# Side-chain changes in a minibinder against DnaK

A glycine just beyond the end of a helix stood out as the only loop residue in an otherwise helical site. The site belonged to a sequence from Microbacteriaceae designated as the molecular chaperone DnaK, possibly one domain of it. All structures and binding effects described here were computed, and none was measured.

Target sequence: MTGTSGDPSPVEALEARRTQLLRDAGVADARLADIRSTRASGSDDDEHDPEGETLSAQWSQAEGLRVGLAQELAELDRALERVAAGTYGICARCGRPIGDERLAARPTAELCIACARAAEARR

Starting binder, 81 residues: SAEARRLELIAKYKLEFTKAAVKFRNGELLRRMERRMRRALRELRKLSLKVYRKYLRMFRMNKPTVARQRRARGGGKGASQ

Computed backbone of the complex, before any changes:
Amino acid sequence: MTGTSGDPSPVEALEARRTQLLRDAGVADARLADIRSTRASGSDDDEHDPEGETLSAQWSQAEGLRVGLAQELAELDRALERVAAGTYGICARCGRPIGDERLAARPTAELCIACARAAEARR
Amino acid sequence: SAEARRLELIAKYKLEFTKAAVKFRNGELLRRMERRMRRALRELRKLSLKVYRKYLRMFRMNKPTVARQRRARGGGKGASQ
Repeated sequence: MTGTSGDPSPVEALEARRTQLLRDAGVADARLADIRSTRASGSDDDEHDPEGETLSAQWSQAEGLRVGLAQELAELDRALERVAAGTYGICARCGRPIGDERLAARPTAELCIACARAAEARR
Repeated sequence: SAEARRLELIAKYKLEFTKAAVKFRNGELLRRMERRMRRALRELRKLSLKVYRKYLRMFRMNKPTVARQRRARGGGKGASQ
């Protein structure tokens, strides 16, 4: 692991992650379209297949993934906006730095770990 | 699809704005970076007024953080006054 001088900037790292998430969202959308097409054709004869997933269960799983990907894409968009505004890496609640290790693990983090834990406890 | 292309272009110009804004804030190539931000804003306005208004607000808030020291060090010509 050489800490080379070519380390990507926050903008480059966020853009790369966004590109991957858009690819994943396209896969999820294609899956939902396939399931919808199967239902419309009336060819779903495996609703009672106990060894396979029902079409309803497959749809629920793909929809859940799609929702999660959309949420993460929105987080990336907000992170890029913070870069544009000059506030990236600053905790939105306390104003202290979020920290390089936390940002490496979660580039879209808006809160430092202490404030994030406090927010989770209030839920 | 046309909507997918529109979303791609919005993302492109958001990114172009953001890269220029970082350099502008750092005092790098101020006039060129300002032109890039303004160009990105013009393109965003064509694609989404909502996104345009948000990025216009960011543009008005941008100011160089380092340029003041560099201008003083760099010989201090009163700009073209």

From the binder's first helix, Lys14 formed a salt bridge with target Asp77, while Leu15, Phe17, Thr18, Lys19 and Arg25 met the target further along. From the third helix, Lys54, Tyr55 and Met58 converged on target Glu81. Each candidate was compared with the baseline, the best design up to that point. Mutations always refer to the binder.

## Lys19Met and Tyr55Arg

What this candidate did to predicted binding was reduce it sharply. Binder Lys19 had rested against target Val11, and Tyr55 against target Glu81, but the variant could not be placed reliably. The pair was discarded without showing which mutation was responsible.

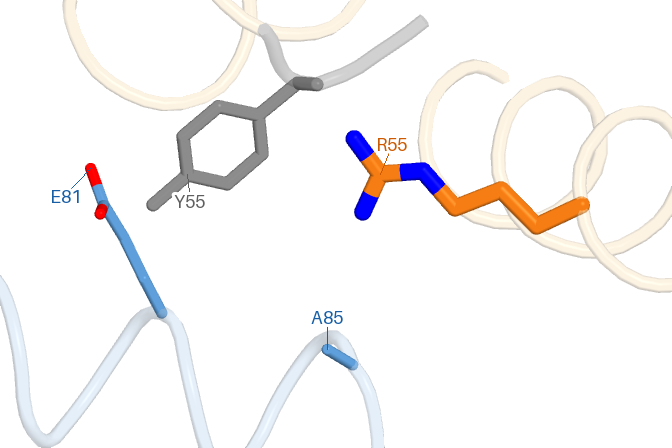
Tyr55Arg superimposed on the earlier pose near target Glu81 and Ala85, with the old side chain gray, the new one orange and target residues blue. In every panel, a dashed line is a polar contact in that particular model; the description keeps to bonds found in a majority of the models.

## Thr18Trp

With Thr18Trp built in, the target was predicted to find the binder a far looser partner. The small threonine in the first helix had nestled against target Val83 and Ala84. Tryptophan yielded no dependable complex, probably because its double ring needed more room than was available, and was rejected.

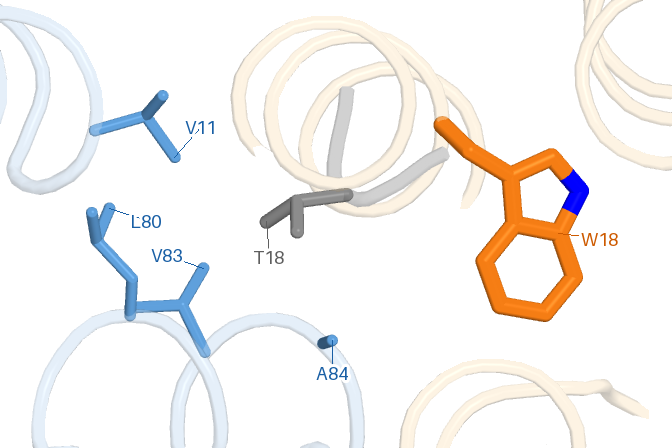
Thr18Trp overlaid on the earlier pose, with target Val11, Leu80, Val83 and Ala84.

## Lys19Met

The Lys19Met candidate was expected to associate less readily than the baseline. Methionine touched target Val11 just as lysine had, so the contacts did not explain the decline. Lysine was kept.

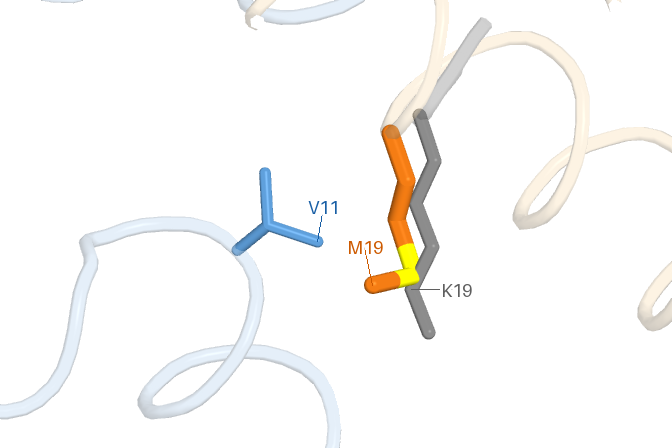
Lys19Met beside target Val11.

## Ala11Met and Arg25Asn

The binding outlook for this pair was strongly negative. In the first helix, Ala11 had only grazed target Arg18, whereas Arg25 had hydrogen-bonded to the backbone of target Ala84 and lain against Gly86. No trustworthy pose emerged. Either added bulk or lost reach could have been the cause, and both mutations were dropped.

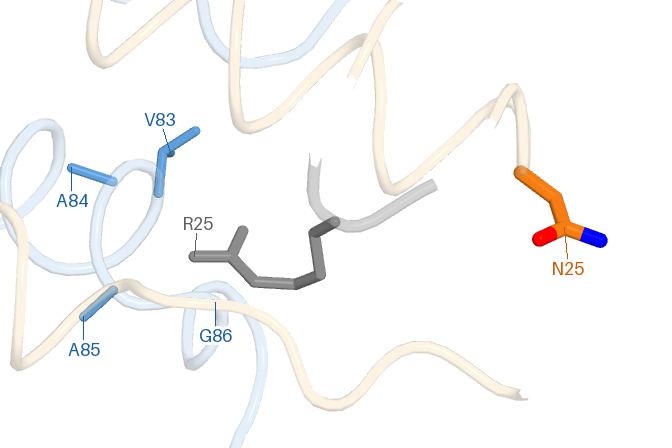
Arg25Asn on the earlier pose, near target Val83, Ala84, Ala85 and Gly86.

## Met58Ile

The predicted effect of Met58Ile was to improve binding. Isoleucine preserved methionine's contacts with target Glu81 and Ala84 and added Ala85, while binder Ala21 also settled against Ala84. A compact, branched side chain plausibly fitted the shallow alanine surface better than a long, flexible one. This candidate became the baseline.

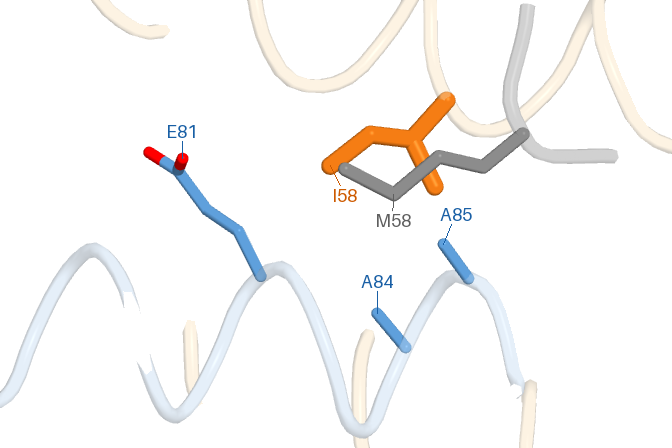
Met58Ile with target Glu81, Ala84 and Ala85.

## Tyr55Arg

Given Tyr55Arg alone, the binder was modelled as a much looser partner. The tyrosine had leaned on target Glu81, and arginine left no credible pose. Although a positive charge might seem suited to a glutamate, the result suggested that the ring's packing mattered more. Tyrosine stayed.

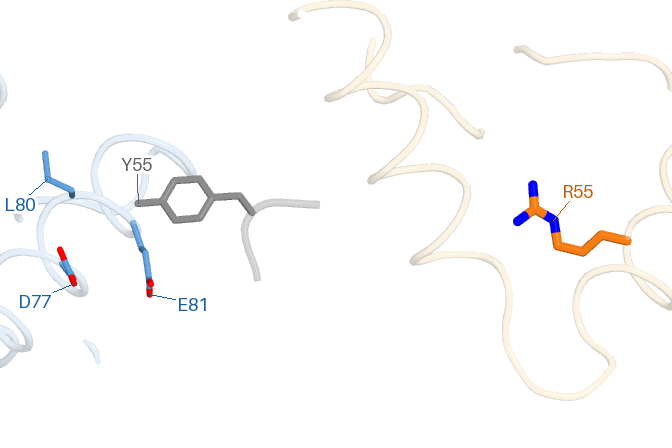
Tyr55Arg placed on the earlier pose, near target Asp77, Leu80 and Glu81.

## Thr18Tyr

The Thr18Tyr variant was predicted to associate far less readily and was set aside. In this baseline, threonine touched target Leu80 as well as Val83 and Ala84. Tyrosine, like tryptophan, gave no reliable complex, reinforcing the inference that the space was too tight for an aromatic ring.

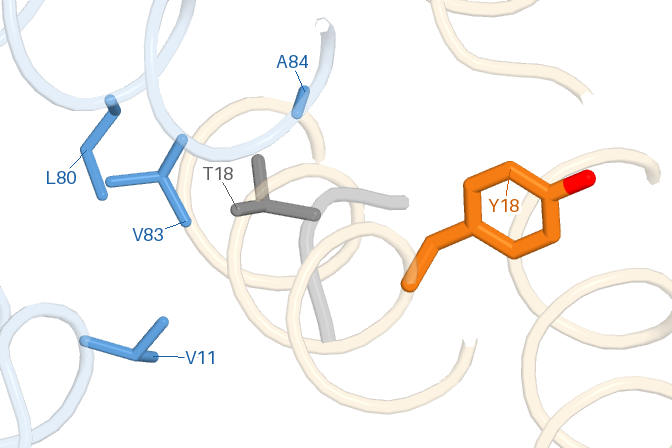
Thr18Tyr overlaid on the earlier pose, with target Val11, Leu80, Val83 and Ala84.

## Val22Ile and Lys54Tyr

For these mutations, the computed outlook was decidedly unfavorable. Val22 in the first helix had merely brushed target Val83, while Lys54 had both lain along Glu81 and formed a salt bridge with it. The variant's pose was uncertain. Tyrosine could not supply that charge pairing, but the larger isoleucine might also have interfered. Neither was retained.

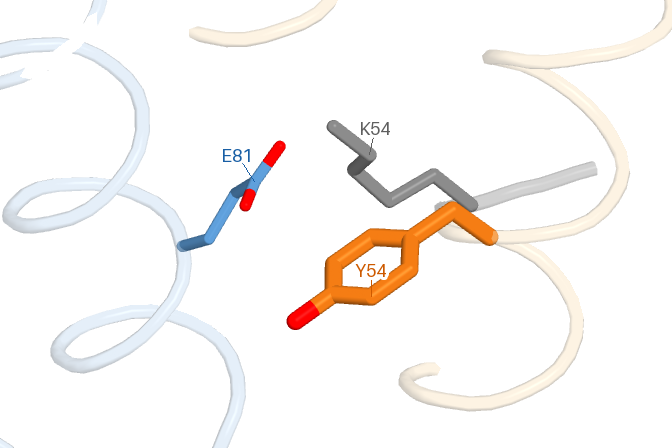
Lys54Tyr beside target Glu81.

## Tyr55Lys and Asn62Glu

What this combination did to modelled binding was weaken it greatly. It removed the ring from target Glu81 and put a negative charge on the third helix, where Asn62 had skimmed target Ala84 and Ala85. The lack of a settled pose echoed Tyr55Arg, although the glutamate's share was unknown. The baseline stood.

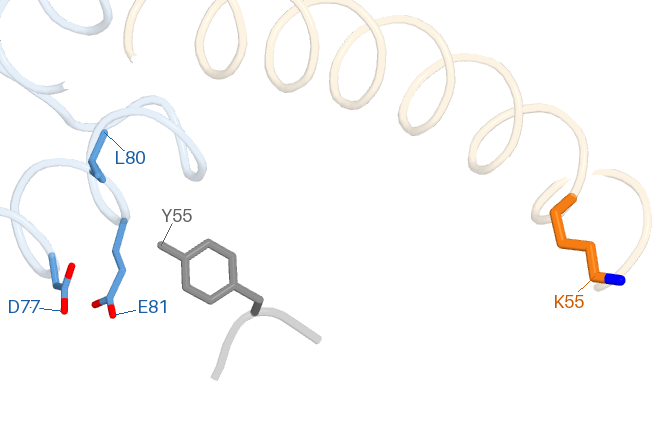
Tyr55Lys on the earlier pose, near target Asp77, Leu80 and Glu81.

## Ala11Leu and Lys54Gln

With both changes, the target was expected to hold the binder far more loosely. Ala11 by now sat against target Arg18, and Lys54 still paired with Glu81. Leucine may have crowded the arginine, and neutral glutamine could not form a salt bridge, but without a dependable pose these remained conjectures. The pair was rejected.

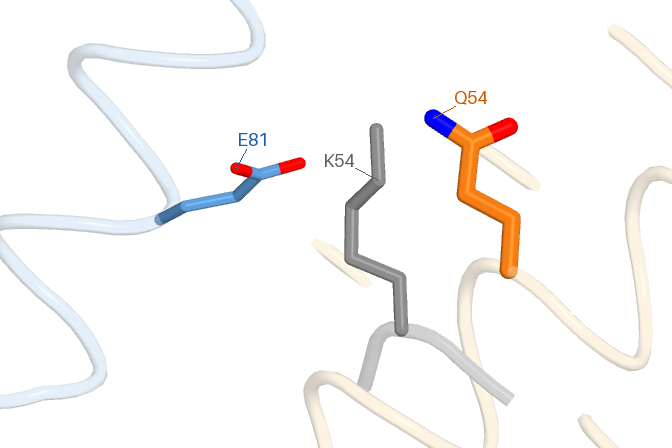
Lys54Gln superimposed on the earlier pose beside target Glu81.

## Arg25Met and Asn62Arg

This candidate associated much less readily in the prediction and was discarded. Arg25 had been donating hydrogen bonds to the backbone of target Val83 and Ala84, which a methionine side chain cannot do. Arginine at position 62 also added bulk near target Ala84 and Ala85. No convincing complex formed, and the effects could not be separated.

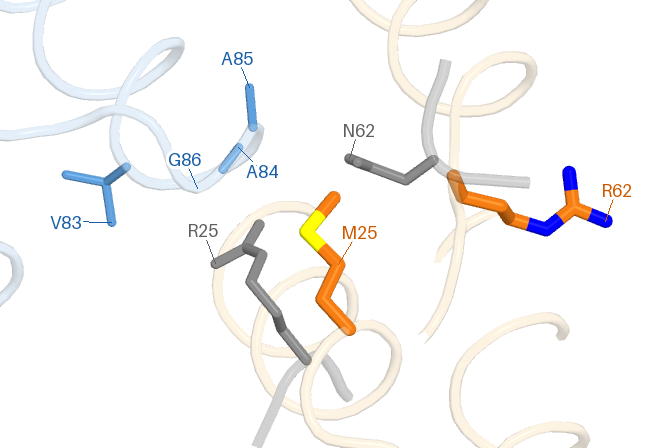
Arg25Met and Asn62Arg on the earlier pose, with target Val83, Ala84, Ala85 and Gly86.

## Arg25Gln and Lys54Gln

The binding outlook for the double glutamine candidate was very poor. It removed positive charge both at the target's helix end near Gly86 and opposite Glu81, and could not be positioned with confidence. Glutamine's ability to hydrogen-bond apparently did not compensate at one or both sites. The baseline was unchanged.

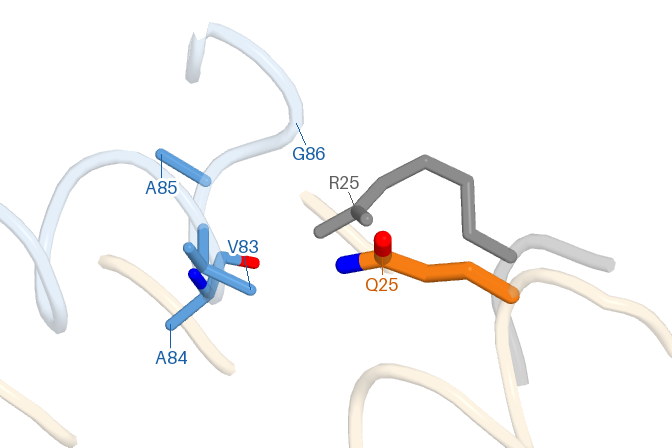
Arg25Gln overlaid on the earlier pose, near target Val83, Ala84, Ala85 and Gly86.

## Ala4Leu and Tyr55Trp

These mutations were predicted to reduce binding severely. Ala4, early in the first helix, had made no lasting target contact, so suspicion fell on the larger ring against target Glu81. The variant had no reliable pose, suggesting that aromatic character alone might not suffice, though leucine could not be cleared. Neither was kept.

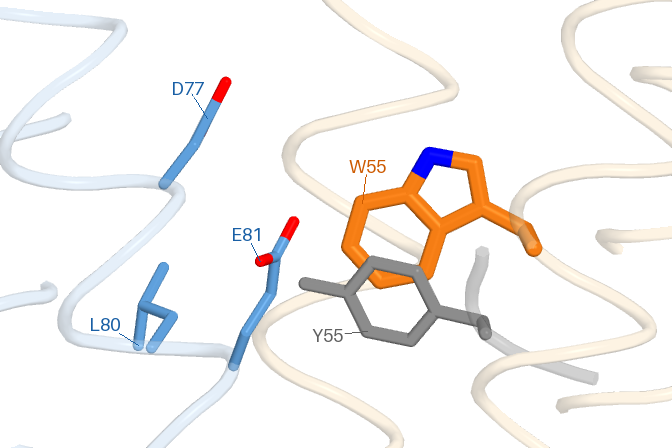
Tyr55Trp placed on the earlier pose, near target Asp77, Leu80 and Glu81.

## Arg25Asn

With Arg25Asn alone, the target was predicted to meet a far looser partner. Arginine's hydrogen bonds to the Val83 and Ala84 backbone, and its contact with Gly86, gave way to an unresolved pose. A helix's C-terminal end exposes carbonyl oxygens that suit a long, positive donor, and asparagine was probably too short and lacked the charge. This reading fitted every substitution at the position, and arginine remained.

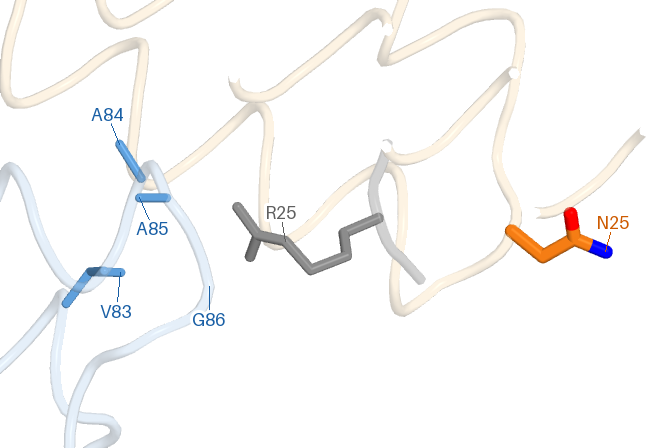
Arg25Asn superimposed on the earlier pose, with target Val83, Ala84, Ala85 and Gly86.

## Leu15Phe and Leu29Asp

This candidate was expected to associate far more readily than the baseline. Binder Leu15 had touched only target Glu15, whereas phenylalanine reached Val11, Leu14, Glu15, Arg18 and Leu80, spanning both target helices. Binder Glu8 gained a salt bridge with Arg18 and Thr18 reached Val11, although Ala21 left Ala84. Position 29, in a loop, had no persistent target contact before or after. The ring's broader packing was the likelier explanation, but neither mutation was isolated. Both entered the new baseline.

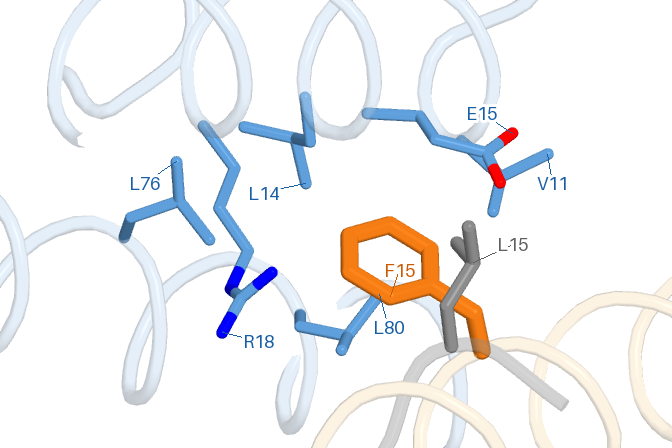
Leu15Phe among target Val11, Leu14, Glu15, Arg18, Leu76 and Leu80.

## Thr18Ser

The binding outlook for Thr18Ser was essentially neutral. Serine kept target Leu80 and Ala84 but lost Val11 and Val83, while binder Ala21 regained Ala84. Together with the aromatic substitutions, this implied that small size mattered more than threonine's methyl group. With no clear gain, threonine was retained.

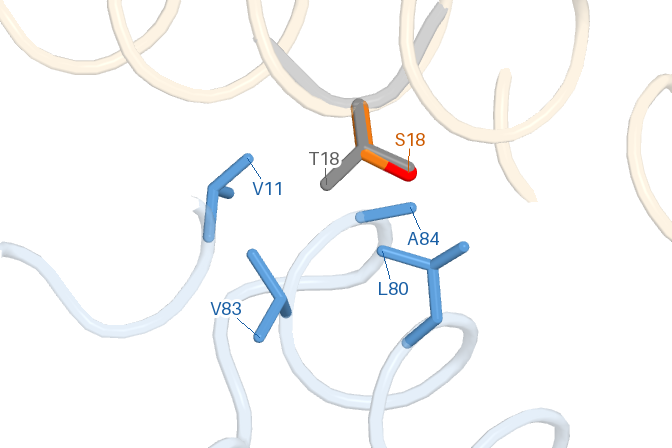
Thr18Ser with target Val11, Leu80, Val83 and Ala84.

## Phe15Gln

What Phe15Gln did to computed binding was reduce it. Glutamine held only target Glu15. The salt bridge from binder Glu8 and the contact from Ala11, both to target Arg18, disappeared. Binder Lys14 moved off Leu80 and against the like-charged Arg18, while Ala21 returned to Ala84. The ring thus appeared both to cover a hydrophobic patch and to keep its neighbors well placed. Phenylalanine stayed.

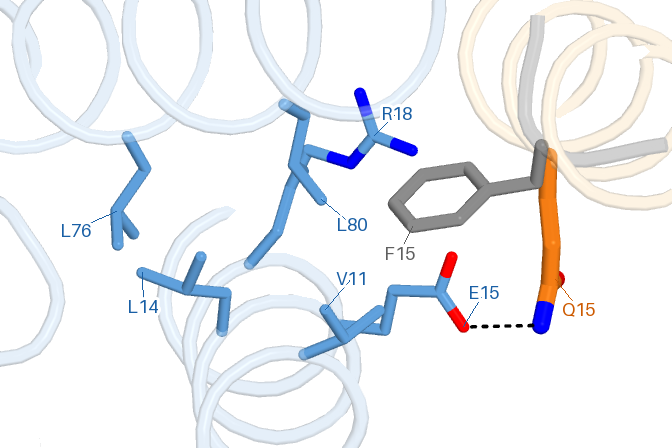
Phe15Gln among target Val11, Leu14, Glu15, Arg18, Leu76 and Leu80.

## Lys23Arg and Ala79Gly

With these mutations, the target was predicted to find the binder a practically unchanged partner. Neither position 23, in the first helix, nor position 79, in the terminal loop, made steady target contact in either form, consistent with the lack of effect. They were not carried forward.

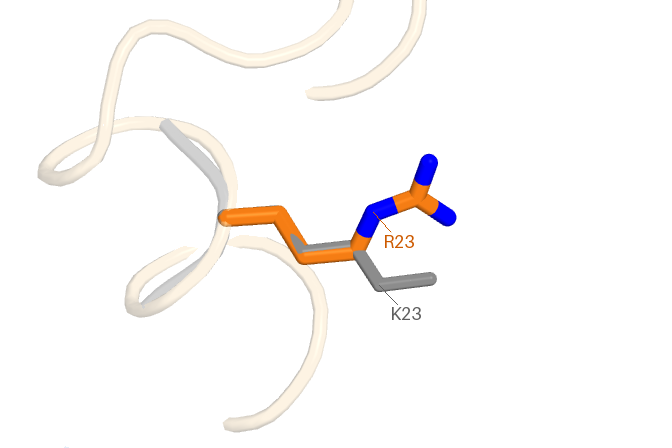
Lys23Arg, with no target residue near enough to be drawn.

## The resulting design

The best design combined Leu15Phe, Leu29Asp and Met58Ile. It was predicted to bind far better than the starting binder, with a confidently modelled interface.

Final sequence: SAEARRLELIAKYKFEFTKAAVKFRNGEDLRRMERRMRRALRELRKLSLKVYRKYLRIFRMNKPTVARQRRARGGGKGASQ

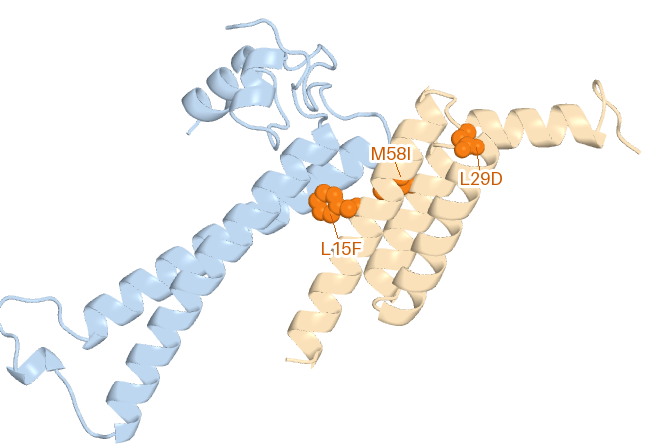
The whole final complex, with the target pale blue, the binder pale orange and side chains that differ from the start as orange spheres.

## What the target wanted from a binder

The predictions favored an aromatic ring at binder position 15, covering target Val11, Leu14 and Leu80, and a branched hydrophobic residue at 58, against Glu81, Ala84 and Ala85. Position 18 needed a small side chain such as threonine or serine. Position 25 called for arginine at the target's helix end, and position 55 for tyrosine against Glu81.

Salt bridges surrounded this packing, joining binder Glu8 to target Arg18, Lys14 to Asp77, Lys19 to Glu15 and Lys54 to Glu81. Lysine was preferred to methionine at 19, whereas the case for Lys54 rested only on paired mutations. Binder Ala11 and Phe17 also touched the target, but neither was tested alone.

The changes to avoid were aromatic bulk at 18, a polar replacement for the ring at 15, and trading Tyr55 for arginine. Above all at the site's distinctive corner, the predictions favored keeping the reach and charge of Arg25 against the exposed backbone beside target Gly86.